The target is a DUF2384 domain-containing protein from Oceanospirillaceae.

Target sequence: MNSNQKQGSEALAAINALFPEVDIMTPAGNLSAVRKGVSGEALRSIVNIVGERNLIAKTIGKDVSTLSKSYRLKRLSPIASDNLIGTLRVYVRAVMIYDSVDVAKEWMNTSIPALGGEIPISLLDTHAGRELVNLTLRKIESGEYV

Starting minibinder: DPTVDKASNTFFLAYAKLKKEDLSEEERKKIVEEFEKAYKELLKYADENVKDEEEREKIKKEIEKLYKIYKKKIEALM

Computed backbone of the complex, before any changes:
């Protein structure tokens, strides 16, 4: 049991448990997890931890109404796994920066000038959108102005 | 605009700090004071560093809009 760890630490630990042999936040771990493929059971766990069923469904190319059919798959497709892990990595980075799931989720639902006024969560279903959000989060973490 | 981006990041960060449950009342007041000071310093920065009057006023209005949003969020926490 985590003694006095913040809610953010518990969510990150749950995510890390889904990928026990790698750190998906490293380039090598990301690649390894994508190549292994995300199981349907891992997908179910990700939905339970992150929420955002509409985002996750879009990310893996499914309608939200049929998302649960994917829980029975042995492995998601390579493209779906890549997209899902990419989205998950953005979630993890935000939680690490703000040290709170609630604050990170709030940021992801806030209109951000650096994103042209877009809401980060609306950008996570594409690789290009995830790259923009990751760049913004890195600038926030470093304190850069650009 | 980099100045507007800085305002957004600064104001959200102040709000995020105030959502932490383990802050004393003194710590909360200090963060609110820094938030108010940061707003004034950002407006002053725009006055001193943006030469074009039309662009300067646009930037200041965007900063003020962001300030009002976060001030309301912060007041809801207090």
């Amino acid at each position: 049991m985590n003694s006095n760890q913040k809610q953010g630490s518990e969510a990150l630990a749950a995510i890390n448990a889904l990928f026990p042999e790698v750190d998906i936040m490293t380039p090598a771990g990301n690649l390894s997890a994508v190549r292994k493929g995300v199981s349907g059971e891992a997908l179910r766990s990700i939905v339970n931890i992150v929420g955002e069923r509409n985002l996750i469904a879009k990310t893996i190319g499914k309608d939200v109404s049929t998302l649960s059919k994917s829980y029975r798959l042995k492995r998601l497709s390579p493209i779906a796994s890549d997209n899902l892990i990419g989205t998950l990595r953005v979630y993890v980075r935000a939680v690490m920066i703000y040290d709170s799931v609630d604050v990170a989720k709030e940021w992801m639902n806030t209109s951000i000038p650096a994103l042209g006024g877009e809401i980060p969560i609306s950008l996570l279903d594409t690789h290009a959108g995830r790259e923009l959000v990751n760049l913004t989060l890195r600038k926030i973490e470093s304190g850069e102005y650009v | 605009d980099p100045t507007v981006d800085k305002a957004s990041n600064t104001f959200f960060l102040a709000y995020a700090k105030l959502k932490k449950e383990d802050l004393s009342e003194e710590e909360r007041k200090k963060i609110v004071e820094e938030f108010e000071k940061a707003y004034k310093e950002l407006l002053k920065y725009a006055d001193e560093n943006v030469k074009d009057e039309e662009e300067r006023e646009k930037i200041k209005k965007e900063i003020e809009k962001l300030y009002k949003i976060y001030k309301k969020k912060i007041e809801a926490l207090m």

All structures and outcomes here are computed predictions of the interface, not measurements.

## Variant 1

Problem: Evaluate how D to E at position 5, Y to N at position 15 and Y to F at position 70 affect the starting binder.

Solution: The variant probably underperforms it by far. Originally, binder D5 hydrogen-bonds to the backbone of target A114, Y15 to target E106, and Y70 grazes target T110. The variant cannot be placed reliably. Altered reach may break both bonds, but no single mutation can be blamed.

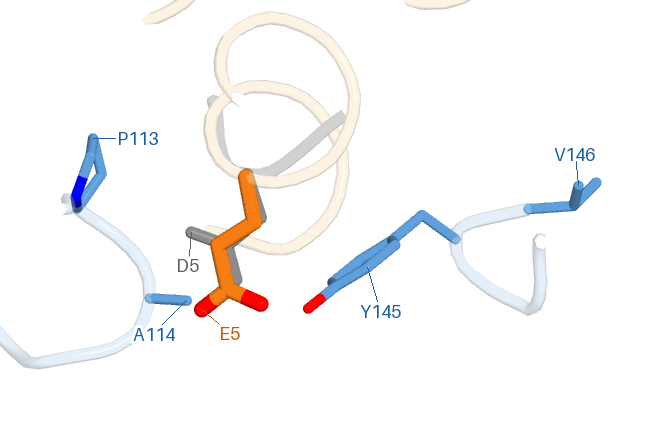
D to E at position 5 near target P113, A114, Y145 and V146, with the old side chain gray, the new orange and target residues blue. These views use one predicted model apiece and draw its polar contacts as dashes; only those that persist from model to model count as bonds in the text.

## Variant 2

Problem: Is binding worse or better with K to R at position 6, Y to W at position 15 and A to E at position 16?

Solution: Far worse, as predicted. Binder K6, Y15 and A16 originally meet target Y145, E106 and V103, respectively, and now no dependable arrangement emerges. Glutamate may be too large and charged to sit against valine, though the other mutations could contribute.

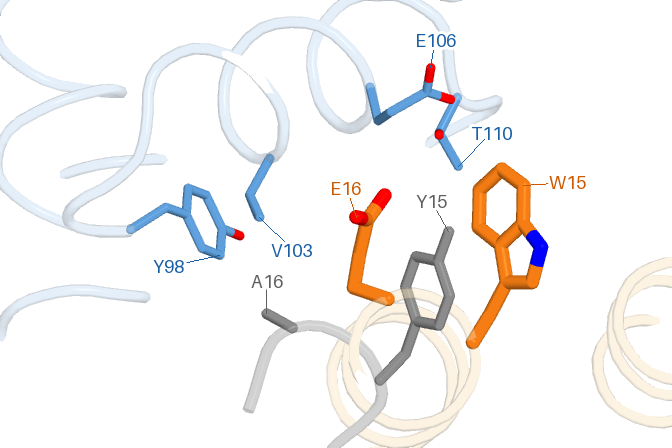
A to E at position 16 and Y to W at position 15, near target Y98, V103 and E106.

## Variant 3

Problem: In your opinion, does K to R at position 20 push affinity up or down?

Solution: Neither direction, the prediction suggests. Binder K20 has no stable partner, and arginine only brushes target N2, N4, Q5 and Y98, apparently too lightly to matter.

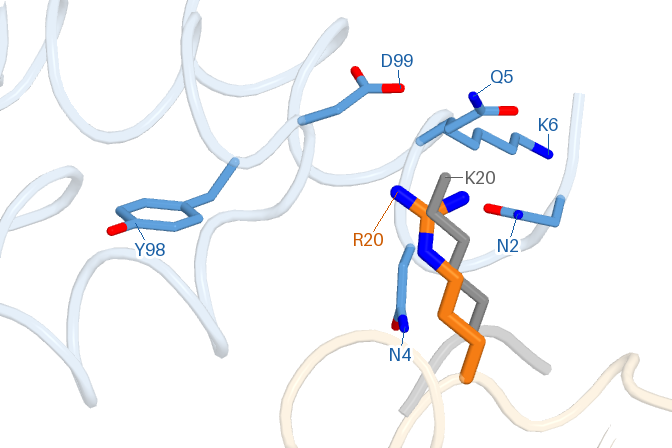
K to R at position 20, near target N2, N4, Q5 and Y98.

## Variant 4

Problem: Would ordering A to E at position 16 with Y to W at position 70 give a better binder?

Solution: No, a much worse one is expected. Binder A16 originally rests on target V103 and Y70 skims target T110, but the variant's placement is uncertain. A second loss involving E16 suggests that this position needs a small nonpolar residue, without isolating the cause.

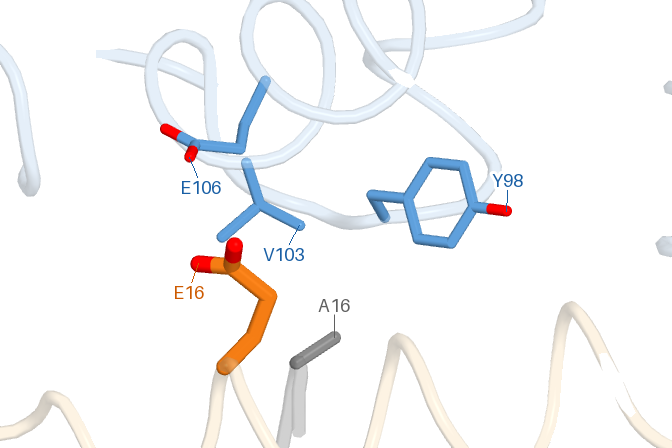
A to E at position 16, near target Y98, V103 and E106.

## Variant 5

Problem: Does combining D to L at position 5, A to K at position 16 and K to M at position 19 make a better binder?

Solution: No, a far worse one in the prediction, with no trustworthy docking. Leucine cannot make binder D5's hydrogen bond to target A114, methionine cannot make K19's salt bridge to target E106, and lysine may crowd target V103. Any of these could matter.

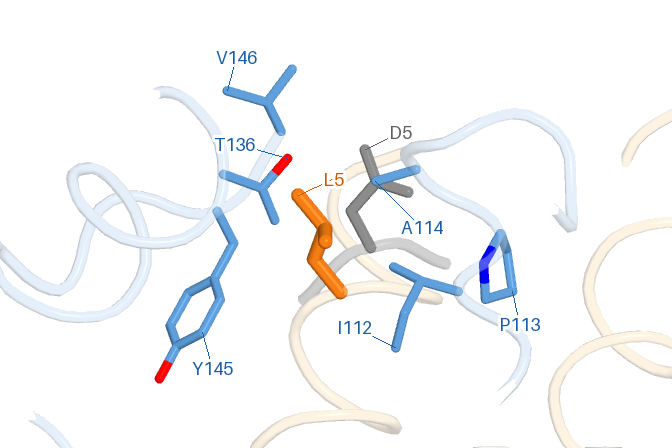
D to L at position 5, near target P113, A114 and Y145.

## Variant 6

Problem: Say we engineer in K to E at position 6, S to P at position 8 and K to R at position 20. Gain, loss or no real change?

Solution: A large predicted loss, so the starting design stays. Binder K6 and S8 originally lean on target Y145 and P113, respectively; the variant has no convincing fit. R20 alone is neutral, so suspicion falls on proline distorting the first helix or on the charge reversal.

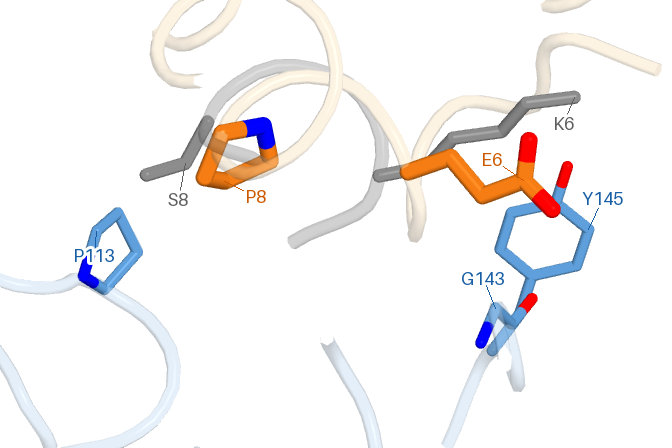
K to E at position 6 and S to P at position 8, overlaid on the earlier pose near target P113, G143 and Y145.

## Variant 7

Problem: Evaluate E to P at position 25, I to T at position 69 and A to P at position 76 against the best design so far.

Solution: The variant probably outperforms it, and all three mutations carry forward. None of these positions holds a steady target contact before or after. Elsewhere, binder K6 gains a hydrogen bond to the backbone of target G143, and A16 meets target Y98. The effect may be indirect; contacts at the mutated sites do not explain it.

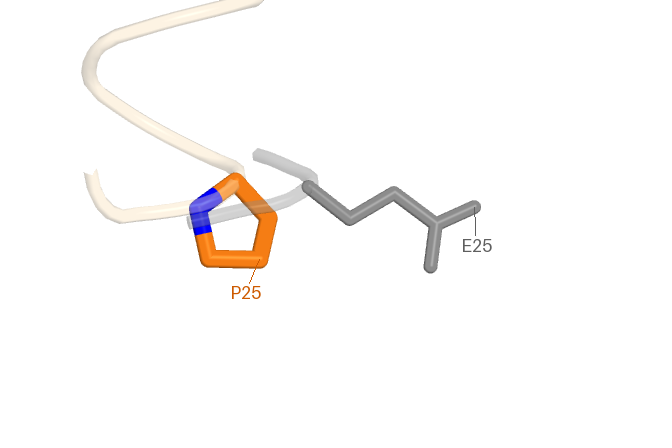
E to P at position 25, with no target residue close enough to draw.

## Variant 8

Problem: Is binding worse or better with L to M at position 13?

Solution: Better, by prediction, and M13 is kept. Both side chains lie against target Y98. With no new partner to explain the gain, one possibility is that flexible, unbranched methionine fits the aromatic ring more closely.

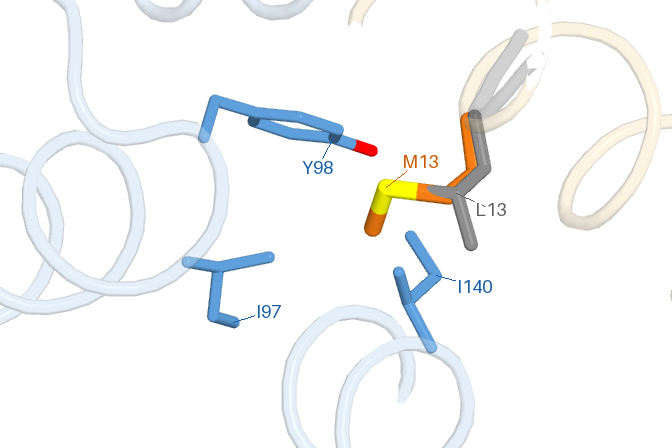
L to M at position 13, near target I97, Y98 and I140.

## Variant 9

Problem: Would you say P to E at position 2 with K to Y at position 20 pushes affinity up or down?

Solution: Up, as modelled, and both are kept. Binder K20 only grazes target N2 and D99, whereas Y20 lies against target D102, V103 and E106, hydrogen-bonds to E106 and makes a backbone hydrogen bond with target N4. Binder position 2 trades packing on target V146 for a light touch on Y145.

The binder also shifts: its D5 and N9 reach target Y145, and its A16 moves from target Y98 to V103. Tyrosine's broad ring and hydroxyl plausibly suit this partly nonpolar, partly acidic patch, but neither mutation is tested alone.

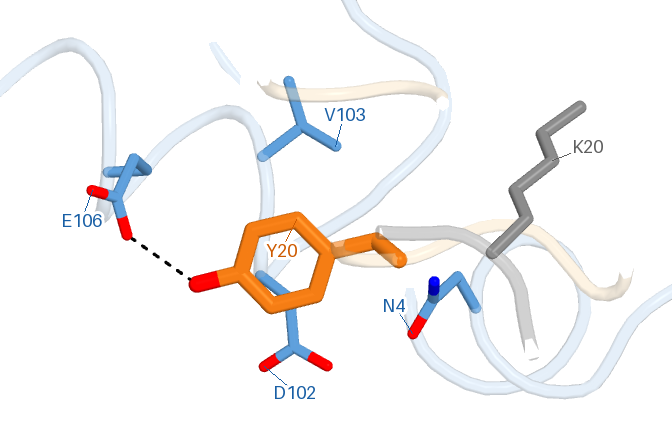
K to Y at position 20, with the old binder overlaid on the new pose near target N4, D102, V103 and E106.

## Variant 10

Problem: Would ordering N to H at position 9 improve on the best design so far?

Solution: No, an equivalent binder is expected, and N9 stays. Histidine keeps the contacts with target I140 and Y145, suggesting that either polar side chain fits. Binder K6 loses target Y145 at no evident net cost.

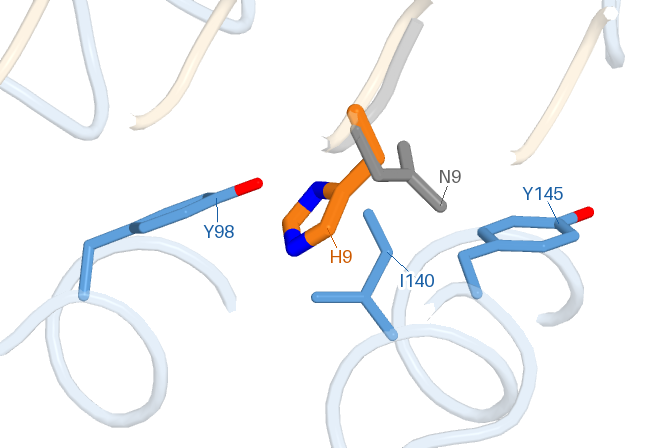
N to H at position 9, near target Y98, I140 and Y145.

## Variant 11

Problem: Does D to E at position 5 with F to Y at position 12 make a better binder?

Solution: No, it is predicted to be far worse. Beforehand, binder D5 bonds to the backbone of target A114, and F12 nestles among target Y98, V103, E106 and W107. Afterwards, no reliable complex emerges. The longer acid may misplace the bond, and the added hydroxyl may suit the largely nonpolar pocket poorly.

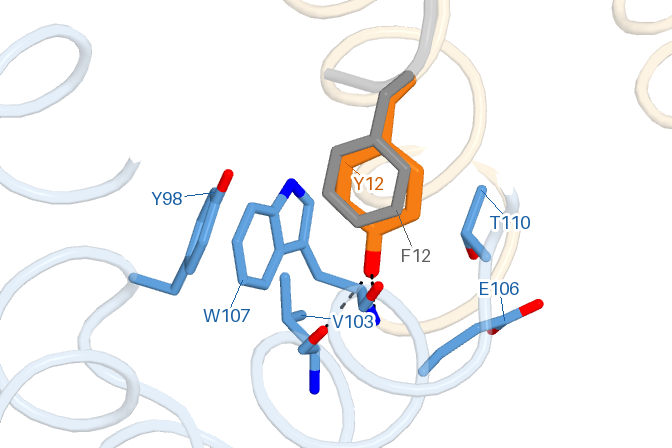
F to Y at position 12, near target Y98, V103, E106 and W107.

## Variant 12

Problem: Say we introduce K to R at position 6 and F to Y at position 12. Gain, loss or no real change?

Solution: A predicted loss. Binder R6 keeps target Y145 but loses V146. Binder Y12 retains phenylalanine's neighbors and adds hydrogen bonds to the backbone of target V103 and W107. Those bonds may not repay the cost of burying a hydroxyl, although R6 could share the blame. The steeper loss in variant 11 hints that E5 does harm of its own.

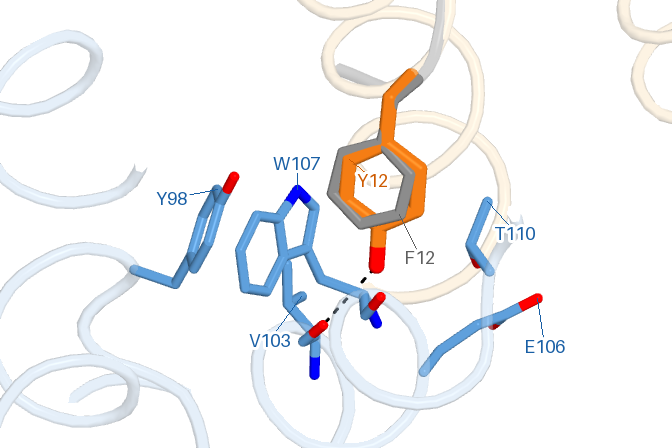
F to Y at position 12, beside target Y98, V103, E106 and W107.

## Variant 13

Problem: Evaluate how L to A at position 66 affects the best design so far.

Solution: The variant probably underperforms it. Binder L66 reaches from the third helix to target P113, while alanine makes no lasting contact. Binder N9 also loses target I140. Leucine's nonpolar bulk likely covers the proline ring and helps seat the binder.

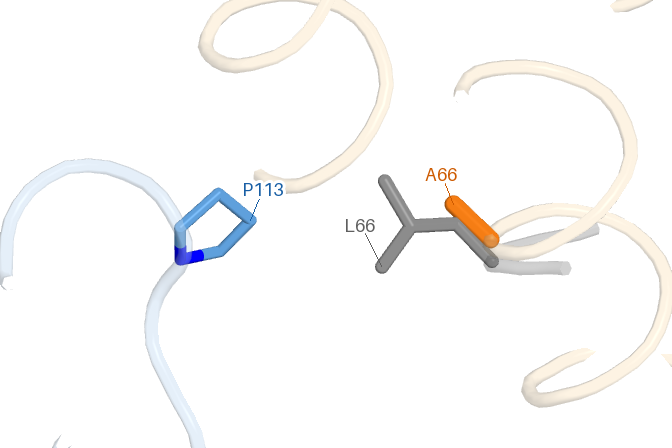
L to A at position 66, near target P113.

## Variant 14

Problem: Is binding worse or better with E to D at position 2?

Solution: Neither; predicted binding is about the same, and E2 stays. Both acids merely skim target Y145, so their length seems unimportant.

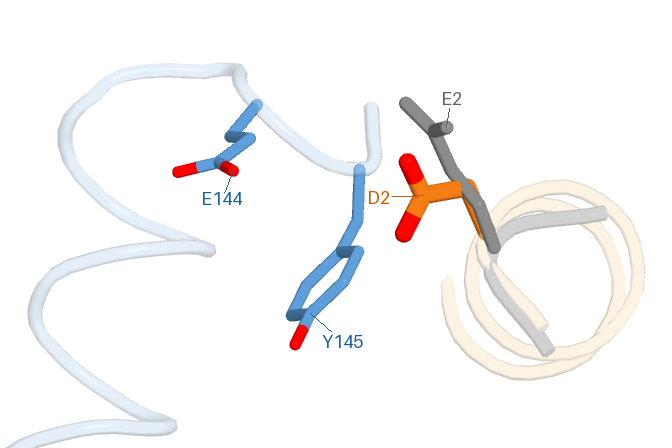
E to D at position 2, near target E144 and Y145.

## Variant 15

Problem: In your view, do T to I at position 3, E to G at position 21 and E to K at position 54 push affinity up or down?

Solution: Neither direction, as computed, so none is kept. Binder positions 3 and 54 have no steady target partner either way, and loop position 21 still just brushes target N4. These sites appear peripheral.

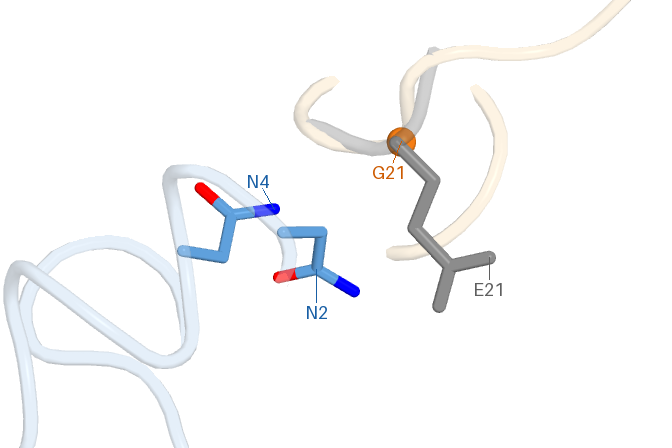
E to G at position 21, near target N2 and N4.

## Variant 16

Problem: Would ordering K to R at position 6, S to A at position 8 and E to M at position 21 give a better binder?

Solution: No, an equivalent one is predicted, and none carries forward. Binder R6 keeps target Y145 and V146, A8 keeps target P113, and M21 still grazes target N4, although binder N9 loses target I140. Alanine, unlike proline, suits a helix, which may explain its tolerance. That R6 is tolerated here points toward Y12 as the trouble in variant 12.

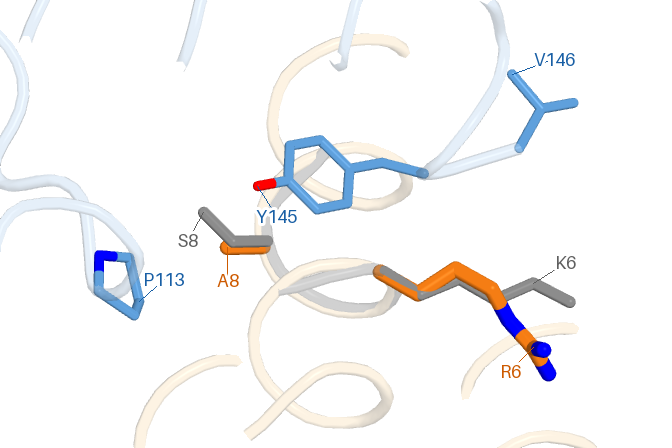
K to R at position 6 and S to A at position 8, near target P113, Y145 and V146.

## What the target wants

The best design overall is variant 9: DETVDKASNTFFMAYAKLKYEDLSPEERKKIVEEFEKAYKELLKYADENVKDEEEREKIKKEIEKLYKTYKKKIEPLM

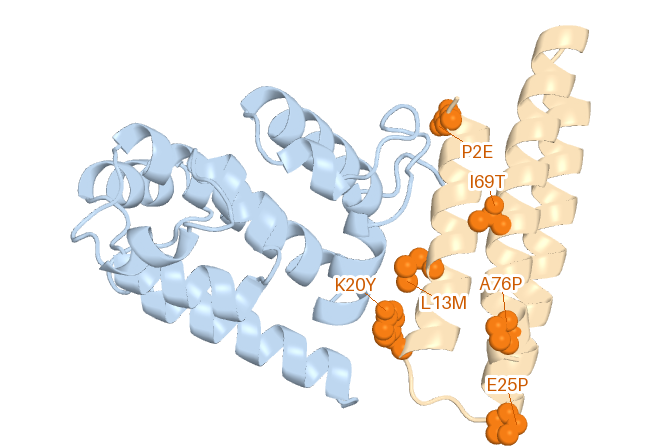
The final complex, with the target pale blue, the binder pale orange and side chains that differ from the start as orange spheres.

This design carries E2, M13, Y20, P25, T69 and P76. Its interface is modelled with confidence, and it is predicted to be far better than the start.

The predictions favor a first helix that presents phenylalanine at position 12 to target Y98, V103 and W107, methionine at 13 to target Y98, and small alanine at 16 to target V103. Binder Y15, K19 and Y20 surround target E106 with hydrogen bonds and a salt bridge. Short, acidic binder D5 bonds to the backbone of target A114, while binder V4, a small residue at 8 and bulky L66 cover target P113. Lysine or arginine at 6 and asparagine or histidine at 9 appear to suit the region around target Y145.

The predictions disfavor trimming binder L66 to alanine. On the weaker evidence of combined mutations, they also disfavor charge at 16, replacing D5 or Y15, tyrosine at 12 and proline at 8.